# A nanobody against a Deinococcus PRC-barrel protein

The target was a PRC-barrel domain-containing protein from Deinococcus.

Target sequence: MTQHDDNSPDLLEKLGDSNMMLSDPSDDVRGRKVVDTHGEMLGHVSALFIDKQGRKVRFLQVGAGGFLGLGEREFLVPIEDVSSTTRAEVHINHSRDHVIAAPPFDPELTTKYDREFFDPYYGYYGLAPYWAGRY

Starting nanobody, numbered sequentially rather than by an antibody scheme: QVQLQESGGGLVQPGGSLRLSCAASGSGVRINAMGWYRQAPGKQREQVATIASDGVTNYADSVKGRFTISRDNAKNTVYLQMNSLKPEDTAVYYCNAPWFTSDDRLMESWGQGTQVTVSS

Modelled complex:
Amino acid sequence: MTQHDDNSPDLLEKLGDSNMMLSDPSDDVRGRKVVDTHGEMLGHVSALFIDKQGRKVRFLQVGAGGFLGLGEREFLVPIEDVSSTTRAEVHINHSRDHVIAAPPFDPELTTKYDREFFDPYYGYYGLAPYWAGRY
Amino acid sequence: QVQLQESGGGLVQPGGSLRLSCAASGSGVRINAMGWYRQAPGKQREQVATIASDGVTNYADSVKGRFTISRDNAKNTVYLQMNSLKPEDTAVYYCNAPWFTSDDRLMESWGQGTQVTVSS
Repeated sequence: MTQHDDNSPDLLEKLGDSNMMLSDPSDDVRGRKVVDTHGEMLGHVSALFIDKQGRKVRFLQVGAGGFLGLGEREFLVPIEDVSSTTRAEVHINHSRDHVIAAPPFDPELTTKYDREFFDPYYGYYGLAPYWAGRY
Repeated sequence: QVQLQESGGGLVQPGGSLRLSCAASGSGVRINAMGWYRQAPGKQREQVATIASDGVTNYADSVKGRFTISRDNAKNTVYLQMNSLKPEDTAVYYCNAPWFTSDDRLMESWGQGTQVTVSS
């Protein structure tokens, strides 16, 4: 049970899982409320997935709570879907129902955050992956 | 508050087709995305297909090209056309409708499930 050396440029890493720091500290939006294109709340930023080479945010992990303390659902939103940020809020370009219909994400079952893992999300959002055209 | 009524399951031979329907009803809530999940004995429930209110779809890799999800927004009904069925598709199929309360809490409604059995 051994992982390969994780210095590959193909892997994203959660901010805080190593000593890595963002190239722009103002991009650390963890804890902010995520607001959809209709002004409705989806949840809060619970984690950031960062590109090791550029130390840039590529995905937001968003936690949305349930009624009466039911378990929270976690969603992935590509940074390209962010339209603006304030100190309190992150605004995205899709409705919250678009986000919750995306490919399923279970952080307890995900062992490797590589390009193959993220590719379906780029496809779902109709976006070119950040690695496209940069080989 | 959101009730889901499923129909269309049954027994079919490999290579056959079935069409599942799920109608959502309820007052005072907005139904957003809808989808189909399945659970085979001894396995975890897995997402099969989802469709957002704007028509954008997502499919599990195991069903891409064989299953088609669609919706009728006027009727709050989602359909799953299942073609080229395989024994591996045998499972209870559940309709799911996540919805947000007026104070932005995420809730989910589930149907009771409909059995799909693919065997010769």

All structures and binding outcomes described here were computed predictions, not measurements.

## CDR1 and CDR3 around target Ile100

The first mutant combined p.Ala33Trp and p.Asp104Glu. In the starting design, the initial template, binder Ala33 in CDR1 rested against target Ile100, while Asp104 in CDR3 touched target Met41 and formed a salt bridge with target Arg96. The mutant was dropped, being predicted to bind far worse. It had no reliable pose. Tryptophan may have been too bulky for alanine's place, but its effect could not be separated from that of the longer acid.

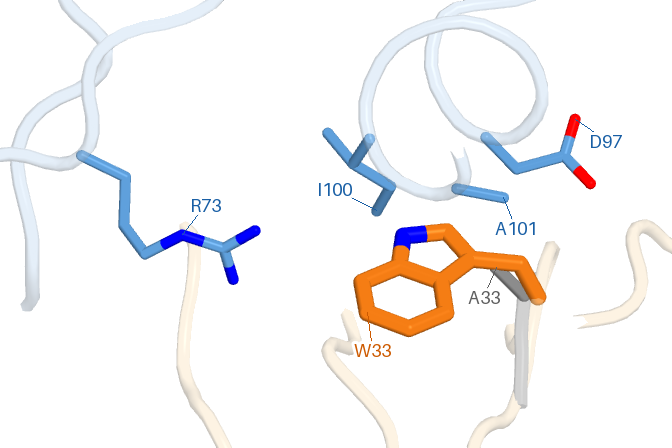
The p.Ala33Trp edit laid onto the template's pose near target Asp97, Ile100 and Ala101, with the old side chain gray, the new one orange and target residues blue. The close-ups each come from a single predicted structure, whose polar contacts are dashed; only those that persist from model to model count as bonds in the text.

The edit p.Phe100Ile replaced a CDR3 ring that lay against target Arg96 and Ile100. The predicted hold on the target was far looser. No dependable binding geometry emerged. Since isoleucine is also hydrophobic, the position probably needed the reach or flat face of the ring.

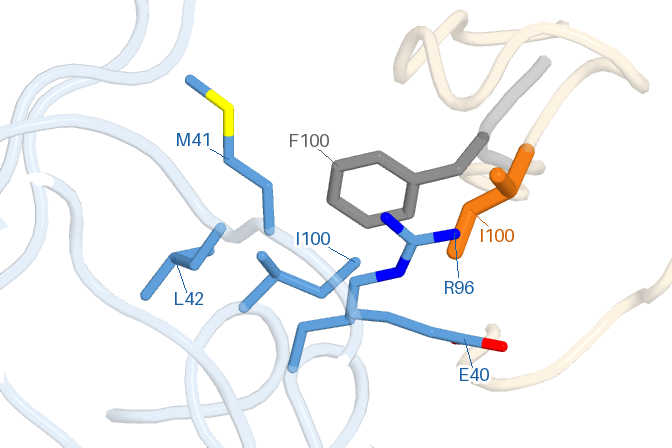
The p.Phe100Ile edit laid onto the template's pose, with target Met41, Leu42, Arg96 and Ile100.

Next, p.Phe100Gln was paired with p.Leu106Pro. Binder Phe100 met target Arg96 and Ile100; Leu106, also in CDR3, lay against target Ala64, Arg73 and Phe75 and shared a backbone hydrogen bond with target Gly65. Against the template, the computed outcome was a large loss. The nanobody could not be placed with confidence. Glutamine removed the ring, and proline restricts the backbone and lacks an amide hydrogen, so either could have been responsible.

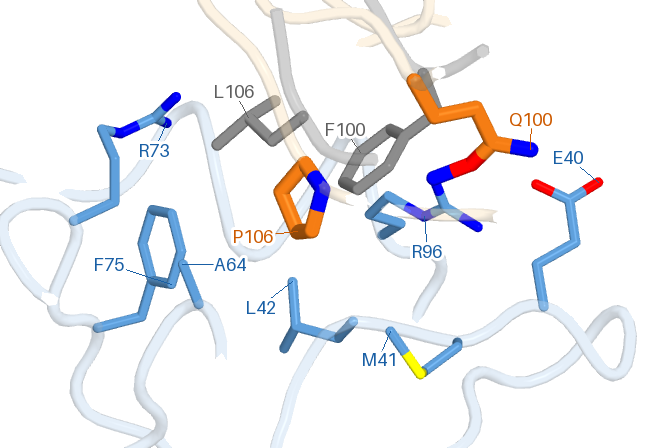
The p.Phe100Gln and p.Leu106Pro edits, with target Ala64, Arg73, Phe75 and Arg96.

In CDR1, p.Arg30Lys altered a residue that formed a salt bridge with target Glu40. Predicted recognition of the target was better, and this mutant became the template. Lys30 had no steady partner, while binder Leu106 gained contact with target Ile100 and lost its backbone bond to target Gly65. The nanobody may have settled differently, but the contacts did not clearly explain the gain.

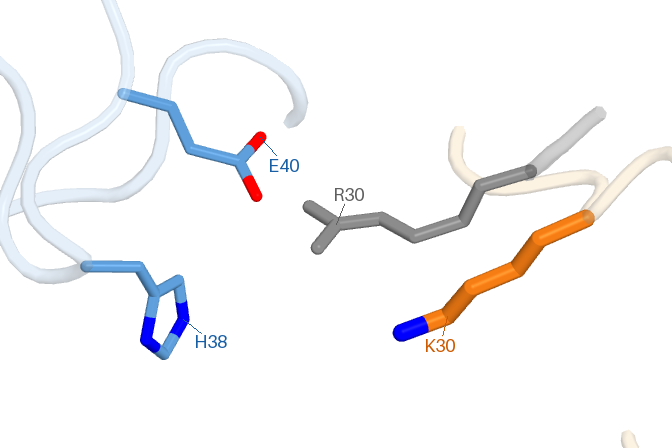
The p.Arg30Lys edit, with target His38 and Glu40.

The edit p.Leu106Trp enlarged the binder side chain that now sat among target Arg73, Phe75 and Ile100. This mutant was discarded, as its modelled binding was far worse. Tryptophan touched target Ala64 and Arg73 but not Phe75 or Ile100, and binder Phe100 also lost target Ile100. The indole was probably too large to sit as leucine had, disturbing the neighbouring hydrophobic contacts.

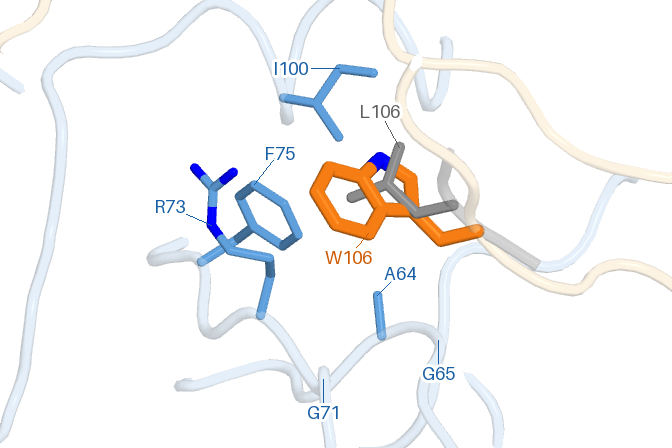
The p.Leu106Trp edit, with target Ala64, Arg73, Phe75 and Ile100.

With p.Phe100Asp, an acid replaced the ring beside target Arg96 and Ile100. The expected effect was a much looser hold. No trustworthy pose was found. Although aspartate can pair with arginine, its charge apparently could not substitute for a broad packing surface.

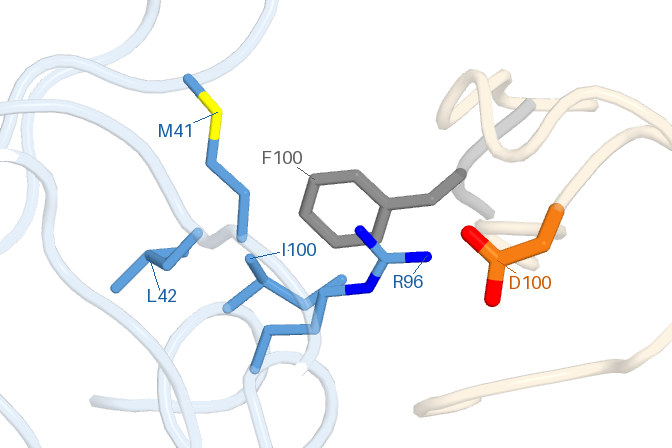
The p.Phe100Asp edit laid onto the template's pose, with target Met41, Leu42, Arg96 and Ile100.

## Along the target helix from Arg96 to Ala101

The edits p.Asn32Ser and p.Val56Ala came together. Binder Asn32 in CDR1 touched target Asp97, and Val56 in CDR2 touched target His98 and Tyr124. Relative to the template, the predicted outcome was a large gain, and both edits were carried forward. Ser32 still met target Asp97, while Ala56 kept only target Tyr124. Smaller side chains may have let the loops sit more comfortably against the helix, although neither edit was tested alone.

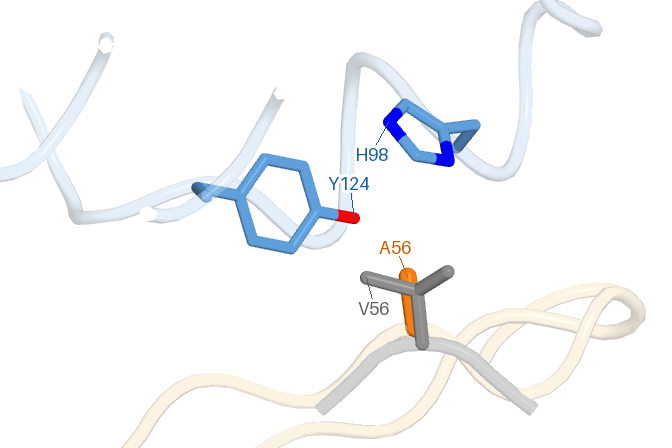
The p.Val56Ala edit, with target His98 and Tyr124.

In CDR3, p.Pro98Met replaced a proline resting on target Ile100. Modelled recognition improved, making this mutant the template. Met98 kept that contact, and target Asp97 gained a salt bridge from binder Lys30 and a hydrogen bond from binder Ser32. Binder Thr50 lost its packing against target Ala101, and binder Ser53 its backbone bond to Asp97. A flexible, nonpolar residue may have kept Ile100 covered while allowing CDR1 to shift.

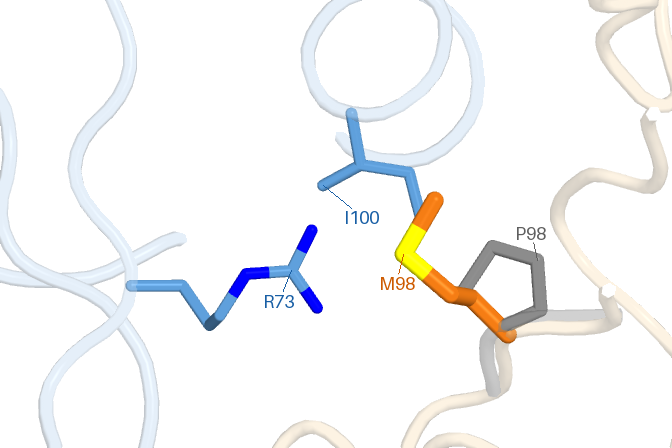
The p.Pro98Met edit, with target Arg73 and Ile100.

Another mutant joined p.Phe100Asn to p.Thr101Ala. Binder Phe100 lay against target Arg96 and Ile100, whereas its neighbour Thr101 only grazed that arginine. The pair was rejected, with far worse predicted binding. Asn100 touched and hydrogen-bonded to target Arg96 but missed Ile100, and the new alanine had no steady contact. Binder Lys30 switched from target Asp97 to Glu40, binder Ser32 lost its bond to Asp97, and binder Asp104 left target Met41. New packing by binder Thr50 and Ala52 did not compensate. Loss of the ring was the likelier cause, given the earlier single edits at that position.

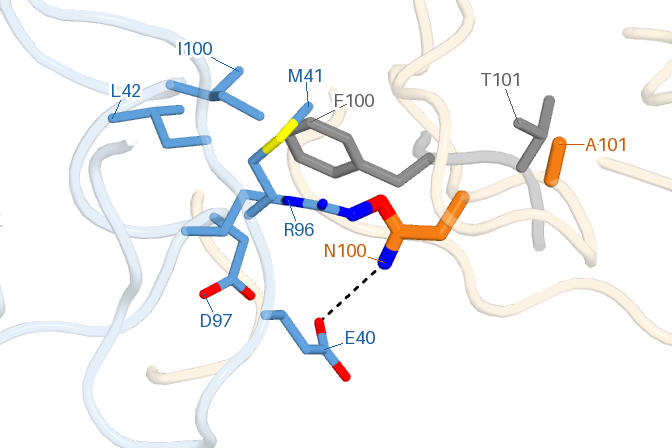
The p.Phe100Asn and p.Thr101Ala edits, with target Glu40, Met41, Arg96, Asp97 and Ile100.

In CDR2, p.Thr50Val accompanied p.Ala52His. Thr50 hydrogen-bonded to the backbone of target Ala101, and Ala52 lightly brushed target Asp97, His98, Ala101 and Tyr124. The computed hold became far looser. Both new residues packed against target Ala101, and the histidine also against target His98. However, binder Lys30, Asp54 and Ala56 lost their respective links to target Asp97, His98 and Tyr124. Valine lacks threonine's hydroxyl, and histidine may have crowded a narrow space; either could have contributed.

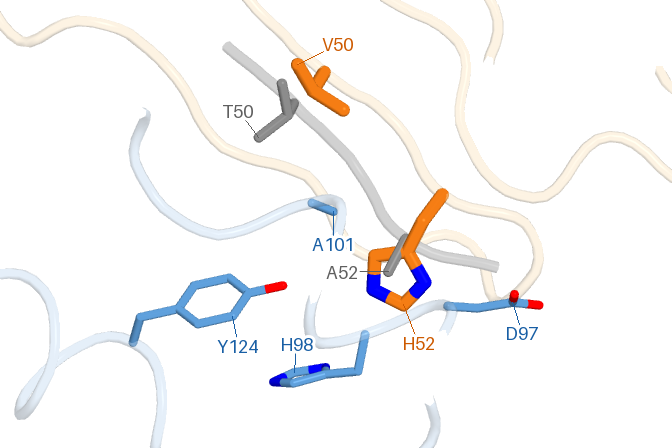
The p.Thr50Val and p.Ala52His edits, with target Asp97, His98, Ala101 and Tyr124.

The edits p.Ser53Gly and p.Leu106Ala trimmed two binder side chains. Ser53 in CDR2 hydrogen-bonded to target Asp97, while Leu106 contacted target Ala64, Arg73, Phe75 and Ile100. Compared with the template, the predicted result was a loss. Gly53 made no lasting contact, and Ala106 merely skimmed target Ala64, Gly71 and Arg73. The missing hydrogen bond, the reduced hydrophobic packing or both probably accounted for it.

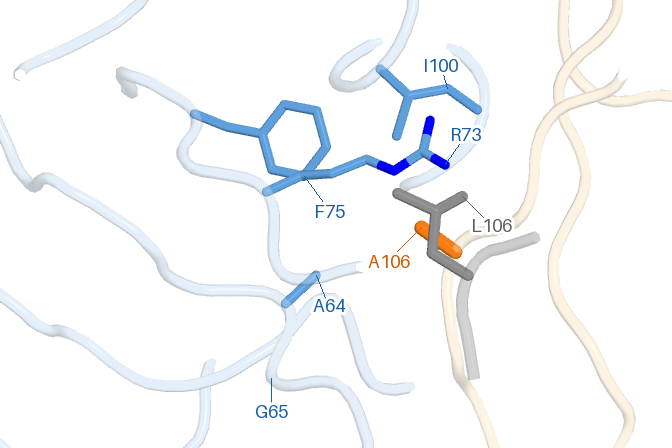
The p.Leu106Ala edit, with target Ala64, Arg73, Phe75 and Ile100.

## CDR2 and CDR3 near target His98, Tyr124 and Arg73

The edit p.Asp54Gly removed a CDR2 side chain that hydrogen-bonded to target His98. Predicted recognition remained about the same, and the template was retained. Gly54 had no steady contact, suggesting that the bond added little, perhaps because water could satisfy the same groups.

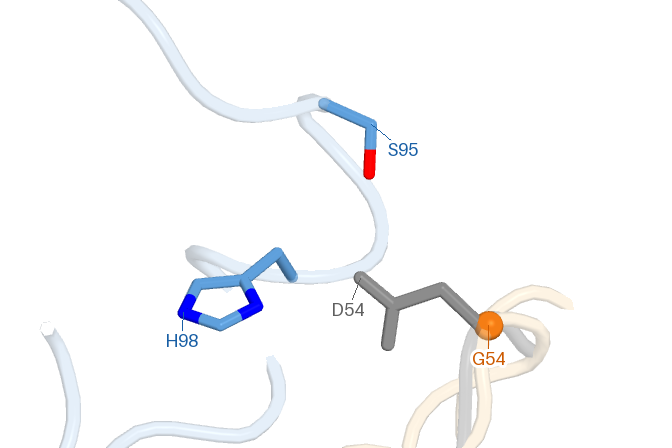
The p.Asp54Gly edit, with target Ser95 and His98.

Farther along CDR2, p.Asn58Met changed a residue lying against target Pro103 and Tyr124. The mutant brought neither gain nor loss in modelled binding and was not adopted. Methionine touched the same two residues, so this contact seemed to tolerate either a polar or a nonpolar side chain.

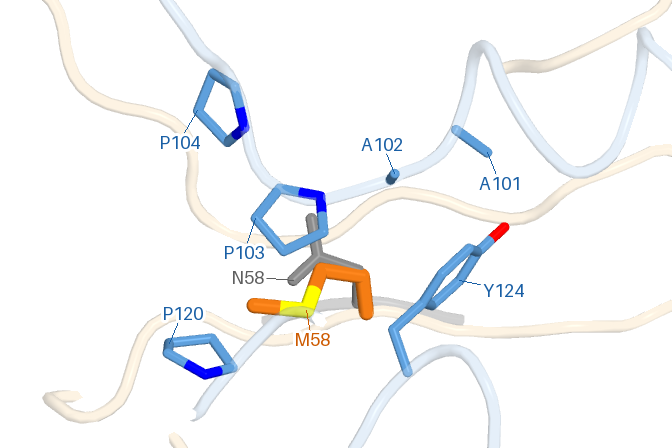
The p.Asn58Met edit, with target Pro103, Pro104 and Tyr124.

The edit p.Asp54Asn was combined with p.Phe100Met. Binder Asp54 bonded to target His98, and binder Phe100 covered target Arg96 and Ile100. The predicted hold was far looser. The nanobody took a different pose, with Asn54 hydrogen-bonded to target His94 and the backbone of target Asn93, and Met100 against target Gly123. Because removing the Asp54 side chain had been tolerated, the missing ring was the more plausible cause, though this mutant did not isolate it.

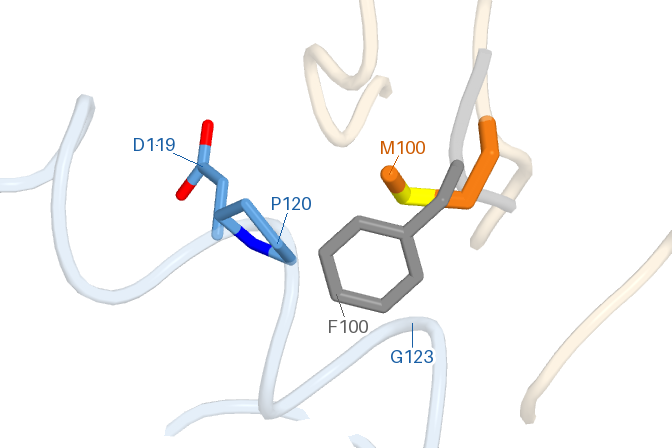
The p.Phe100Met edit, with the old binder laid onto the new pose near target Asp119, Pro120 and Gly123.

In CDR3, p.Glu108Trp replaced the salt-bridge partner of target Arg73. Set against the template, the computed outcome was a wash, and the edit was not kept. Trp108 lay against Arg73, and binder Phe100 gained contact with target Leu42. The added packing may have offset the lost charge pair.

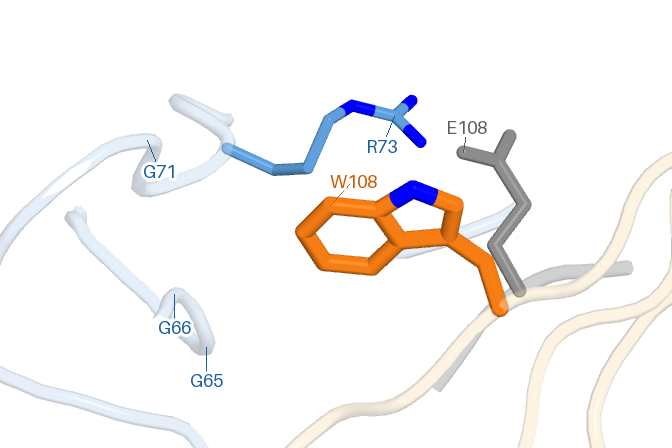
The p.Glu108Trp edit, with target Gly65, Gly66, Gly71 and Arg73.

## The interface as a whole

The best design carried p.Arg30Lys, p.Asn32Ser, p.Val56Ala and p.Pro98Met. It was predicted to bind far better than the starting nanobody, with a confidently modelled interface.

Final sequence: QVQLQESGGGLVQPGGSLRLSCAASGSGVKISAMGWYRQAPGKQREQVATIASDGATNYADSVKGRFTISRDNAKNTVYLQMNSLKPEDTAVYYCNAMWFTSDDRLMESWGQGTQVTVSS

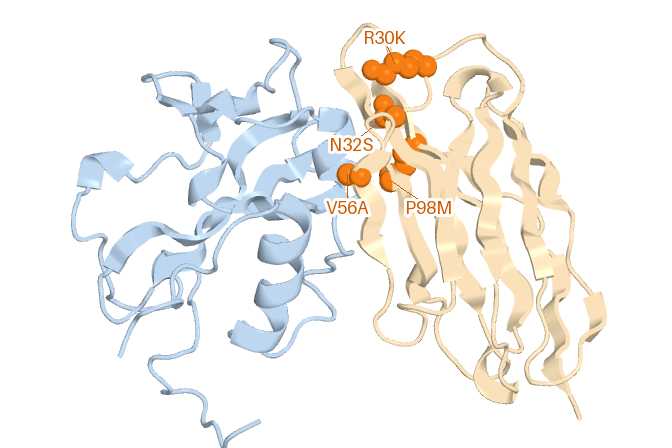
The final complex, with the target pale blue, the binder pale orange and side chains that differ from the start as orange spheres.

The predictions favored a nonpolar cluster around target Ile100, built from binder Ala33, Met98, Phe100 and Leu106. Position 100 appeared to need its aromatic ring, since every mutant lacking it fared far worse, although no other aromatic was tried. Position 106 suited a medium-sized aliphatic side chain that also reached target Phe75, and methionine outperformed proline at position 98.

Around that cluster, the favored design met target Asp97 with Lys30, Ser32 and Ser53, the backbone of target Ala101 with Thr50, and target Arg96 with Asp104. It had small residues at binder positions 32, 33, 52 and 56, though the evidence for these came from paired edits. Binder positions 54, 58 and 108 each tolerated a quite different residue without benefit. The predictions argued against removing the Phe100 ring or enlarging Leu106 to tryptophan and, less certainly, against shrinking that leucine or adding bulk where the loops faced the target helix.